# Nanobody variants against AarP

Our target is the HTH-type transcriptional activator AarP, from Gammaproteobacteria.

Target sequence: MYNKLPISYSRKHTQFQSSIISEILVWIEGNLTNRLSLDDIAQHSGYTKWHLQRVFRKIVGMPLGEYIRRRRICEAAKELQTTNLQVIDIALKYQFDSQQSFAKRFKAYLGISPSLYRLSDTGYNDLLLLEPKVA

Starting nanobody, numbered sequentially along the chain: EVQLVESGGGLVQPGGSLTLSCAASGFLMRYAILAWYRQAPGKKRELVAFIVVTTLTIYMDSVKGRFTISRDNAKNSVYLQMNSLRAEDTAVYYCAAYDRSRNAFSWGQGTLVTVSS

Every structure and outcome we discuss is a computed prediction, plausible but untested by experiment.

## Aromatic and hydrophobic contacts

We begin with F50W+L56N, in CDR2, which underperforms our starting template by a wide margin in silico. The binder's Phe50 lies against target Ser22, Leu25 and Val26, and its Leu56 against Val60 and Tyr67. The variant cannot be placed reliably. Extra bulk at 50 or polarity at 56 could be responsible.

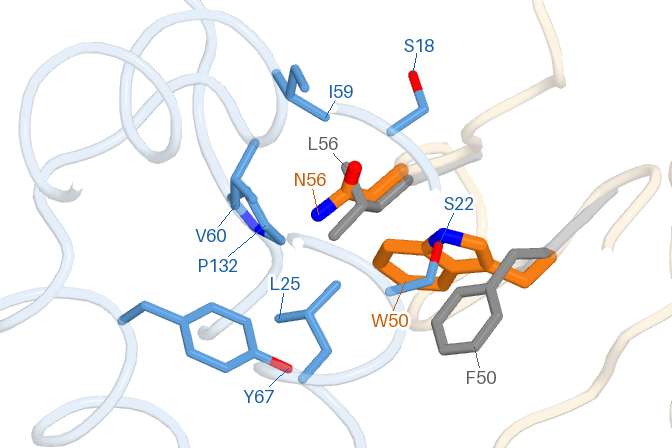
F50W+L56N overlaid on the template's pose, with old side chains gray, new ones orange and target residues, including Leu25, Val60 and Tyr67, blue. Only one of the repeated predictions is pictured each time, with dashes for its possible hydrogen bonds; only those that persist from model to model count as bonds in the text.

Round two, Y98L in CDR3, underperforms. Tyr98 covers the target's Val26 and Glu29, whereas leucine leaves the pose uncertain. Perhaps a broad ring spans this helix surface better than a short, branched chain.

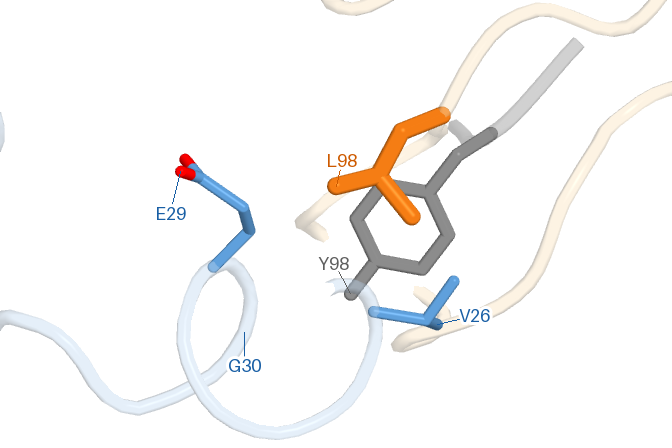
Y98L beside target Val26, Glu29 and Gly30.

## Around the target's Glu29

Round three pairs changes in CDR1 and CDR2, A32P+Y59K. It outperforms in silico and becomes the template. Where Ala32 has no stable contact, proline meets target Glu29, while position 59 only grazes Ser18 either way. The binder also shifts, bringing its Ile58 onto target Leu25 and its Arg100 into a salt bridge with Glu29. Proline may stiffen the loop, but we cannot separate the two changes.

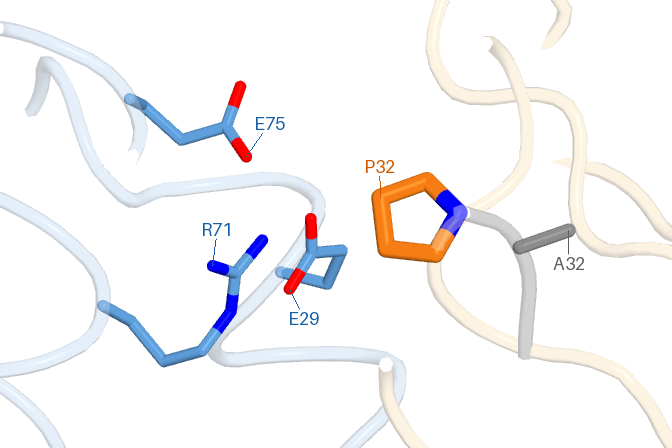
A32P near target Glu29, Arg71 and Glu75.

Next comes R100D, in CDR3, and it underperforms heavily. Arg100 forms salt bridges with the target's Glu29 and Glu75, despite the target's positive Arg71 nearby. With aspartate, no dependable pose emerges, probably because a negative charge now faces two others.

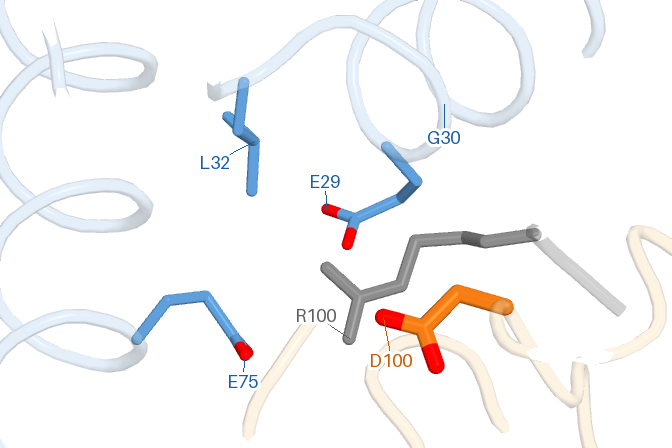
R100D with target Glu29, Gly30 and Glu75.

## The Val60 and Tyr67 patch

In round five, L56M+F105I greatly underperforms the template. Leu56 rests on target Val60 and Tyr67, and CDR3's Phe105 on Val26. Both replacements are hydrophobic, yet the docking becomes uncertain, suggesting that shape matters at one or both sites.

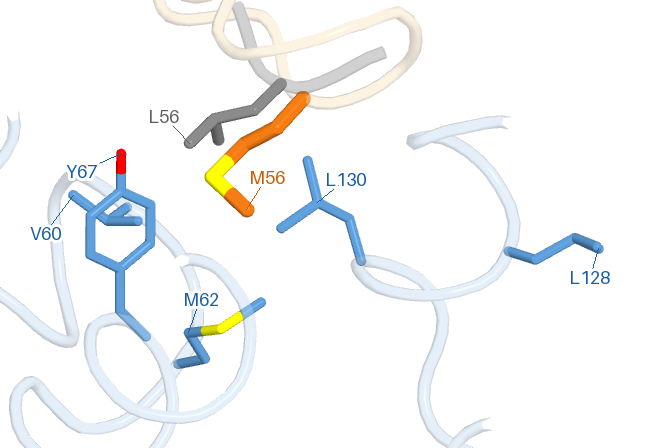
L56M among target Val60, Met62 and Tyr67.

What about L56W alone? It too underperforms sharply in silico. Tryptophan keeps target Val60, hydrogen-bonds to its backbone and reaches Leu25 and Pro132, but gives up Tyr67. The new contacts apparently cannot replace leucine's compact fit.

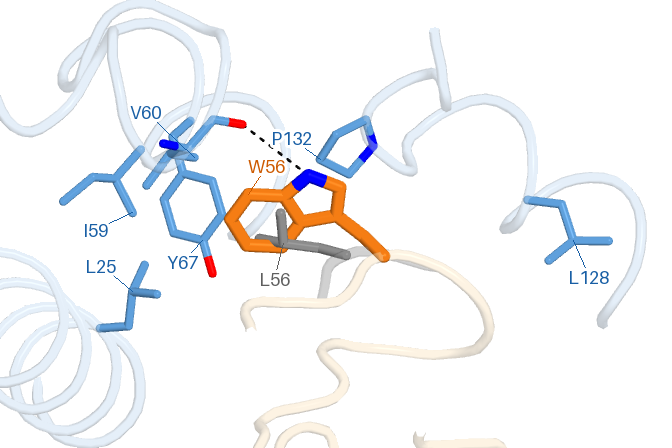
L56W with target Leu25, Val60, Tyr67 and Pro132.

Round seven, V52R in CDR2, underperforms by a long way. Valine just brushes the target's Leu25, Tyr67 and Arg71, and the arginine variant has no trustworthy placement. A long, positive side chain may crowd this spot or be repelled by that Arg71.

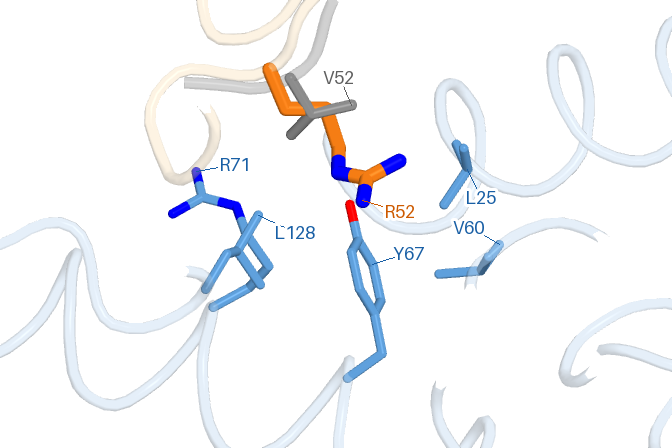
V52R overlaid on the template's pose, near target Leu25, Tyr67 and Arg71.

## The helix face at Val26

With F50Y+Y98H, round eight underperforms severely. Both original rings touch target Val26, with Phe50 extending to Ser22 and Leu25, and Tyr98 to Glu29. The replacements are more polar, which may suit this partly hydrophobic face poorly, though we have no reliable pose to check.

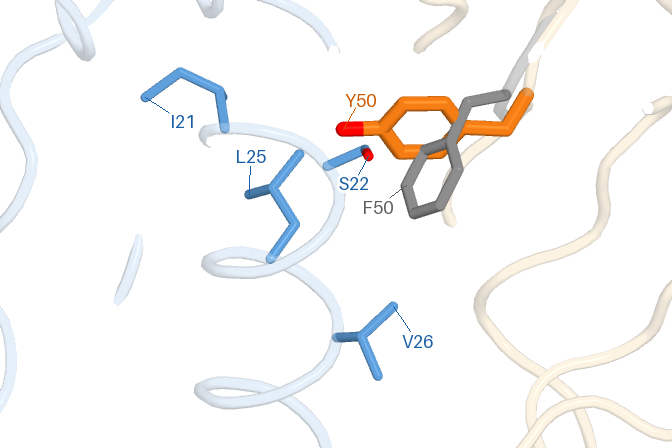
F50Y overlaid on the template's pose, beside target Ser22, Leu25 and Val26.

Round nine brings I33Y+I58F, and again the variant strongly underperforms in silico. CDR1's Ile33 sits on target Val26 and Glu29, and CDR2's Ile58 on Leu25 and Ile59. With two rings in their place, the model finds no convincing arrangement, possibly for lack of room.

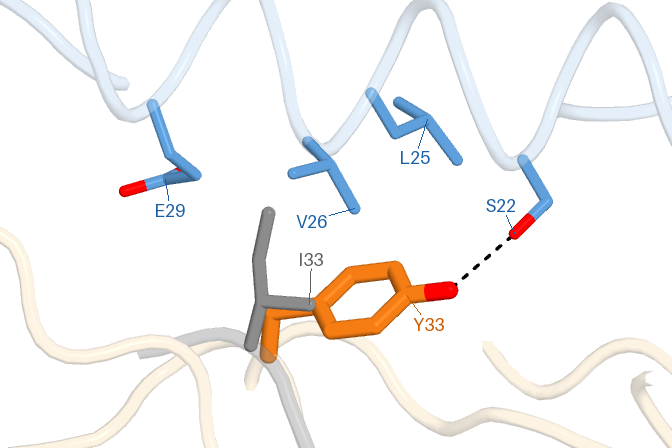
I33Y facing target Leu25, Val26 and Glu29.

## The edges of the interface

Round ten is V53G, in CDR2. It outperforms the template, so we carry it forward. Valine contacts target Asp126, whereas glycine only skims Leu130. Meanwhile, the binder's Ile58 trades Leu25 for Ser18, and its Arg100 adds packing against Glu75. Removing a side chain may let the loop settle more comfortably.

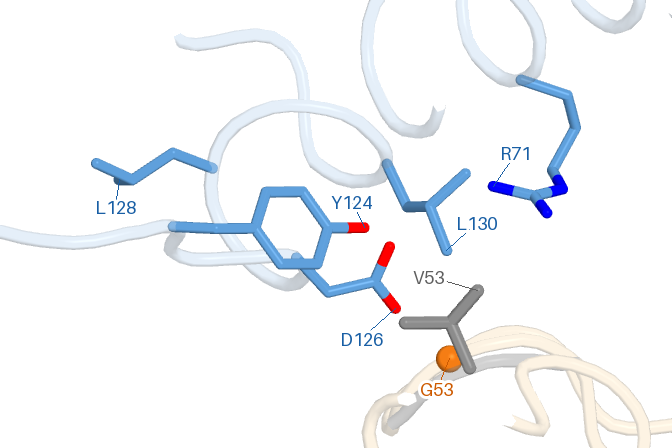
V53G near target Asp126, Leu128 and Leu130.

In round eleven, K59Y+F105Y outperforms in silico and takes over as template. The restored Tyr59 lightly touches target Gln15 as well as Ser18, while Tyr105 has less contact with Val26 than phenylalanine does. The binder's framework Asp61 gains packing on target Arg11. These contacts do not clearly explain the gain, and neither change is tested alone.

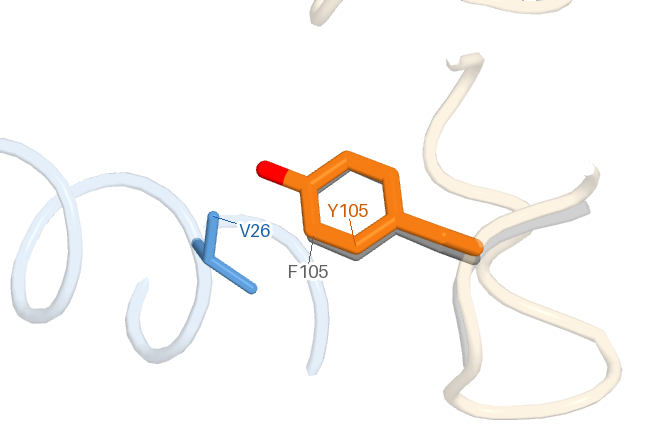
F105Y beside target Val26.

Round twelve, R30Y in CDR1, performs about level with the template, which we keep. Arginine has no lasting partner, while tyrosine leans on target Lys78 and hydrogen-bonds to Tyr124. Elsewhere, the binder's Met29 swaps Leu127 for Tyr124, and its Asp61 swaps Arg11 for a hydrogen bond to the Gln15 backbone. Gains and losses may simply cancel.

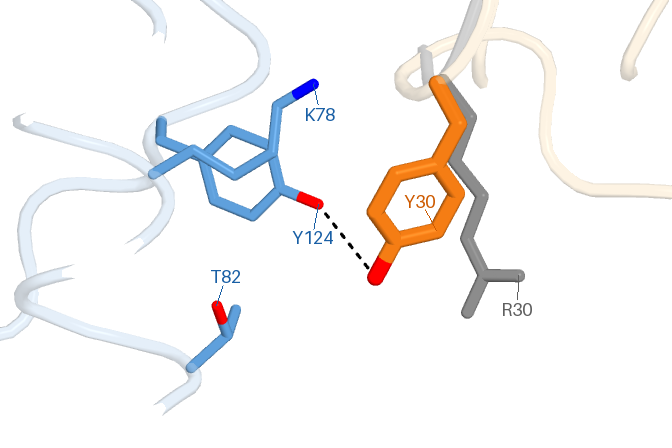
R30Y with target Lys78, Thr82 and Tyr124.

## The target's Arg71 and C-terminal loop

Now take P32W+I33V, in CDR1, which underperforms by a large margin. Tryptophan retains proline's contacts with target Glu29 and Arg71, adds Glu131 and Pro132, and hydrogen-bonds to Tyr67. The shorter valine, however, hardly reaches Val26 and Glu29. The pose moves, and the binder's Met29 loses its backbone hydrogen bond to Lys78 and its packing on Asn125 and Leu127. Those losses plausibly outweigh the additions.

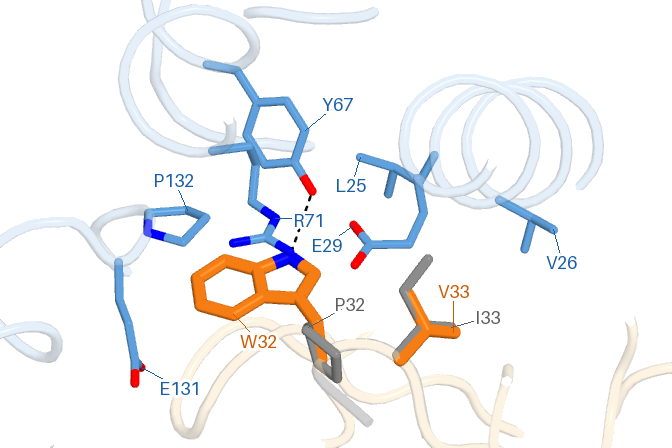
P32W+I33V with target Val26, Glu29, Tyr67 and Arg71.

Round fourteen, P32K+V52W, greatly underperforms in silico. Lysine holds neither of proline's contacts. Tryptophan replaces valine's packing on target Tyr67 with a hydrogen bond, and reaches Arg71 and Leu130. Again the binder shifts and its Met29 loses the same partners, so the cost may lie partly beyond the changed positions.

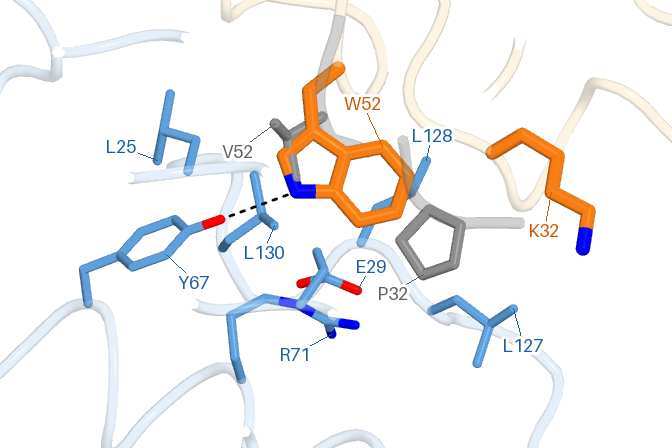
P32K+V52W with target Glu29, Tyr67, Arg71 and Leu130.

In round fifteen we have M29E+L56Y, which underperforms heavily. Glutamate at binder position 29, in CDR1, only grazes target Lys78, giving up methionine's hold there and on Asn125 and Leu127. Tyr56 hydrogen-bonds to the Val60 backbone and lies on Leu128 and Leu129 but, like tryptophan earlier, loses Tyr67. The binder's Thr55 gains hydrogen bonds to Asp126, while its Ile58 and Asp61 lose packing along the target helix. Either change could be responsible.

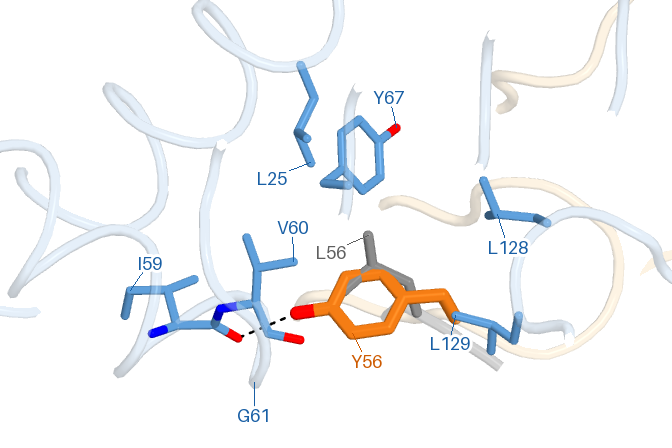
L56Y among target Val60, Tyr67, Leu128 and Leu129.

## The whole interface

The best of the series carries A32P+V53G+F105Y. It far outperforms the start in silico, and its interface is predicted with confidence.

Its sequence: EVQLVESGGGLVQPGGSLTLSCAASGFLMRYPILAWYRQAPGKKRELVAFIVGTTLTIYMDSVKGRFTISRDNAKNSVYLQMNSLRAEDTAVYYCAAYDRSRNAYSWGQGTLVTVSS

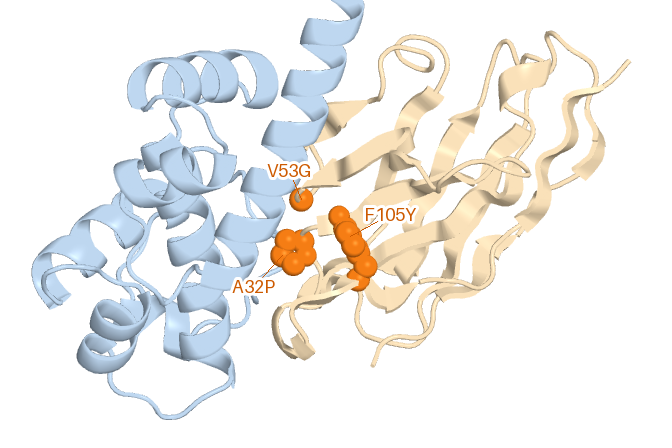
The final complex, with the target pale blue, the binder pale orange and side chains that differ from the start as orange spheres.

So what does AarP want from a binder? The predictions favor covering its helix from Ser22 to Gly30 with rings at binder positions 50 and 98 and isoleucine at 33. They favor compact hydrophobic side chains in CDR2: Val52 and Leu56 against target Tyr67, and Ile58 against Ile59. They also favor a positive Arg100 between the target's Glu29 and Glu75.

Around that core, the preferred design has glycine at 53 and keeps Met29 against target Lys78, Asn125 and Leu127. Pro32 and Tyr105 belong to it too, though each arrives with a second change.

The predictions disfavor aspartate at 100, arginine at 52, leucine at 98 and tryptophan at 56. More tentatively, they argue against adding bulk or polarity to the core, even when a larger side chain offers new contacts.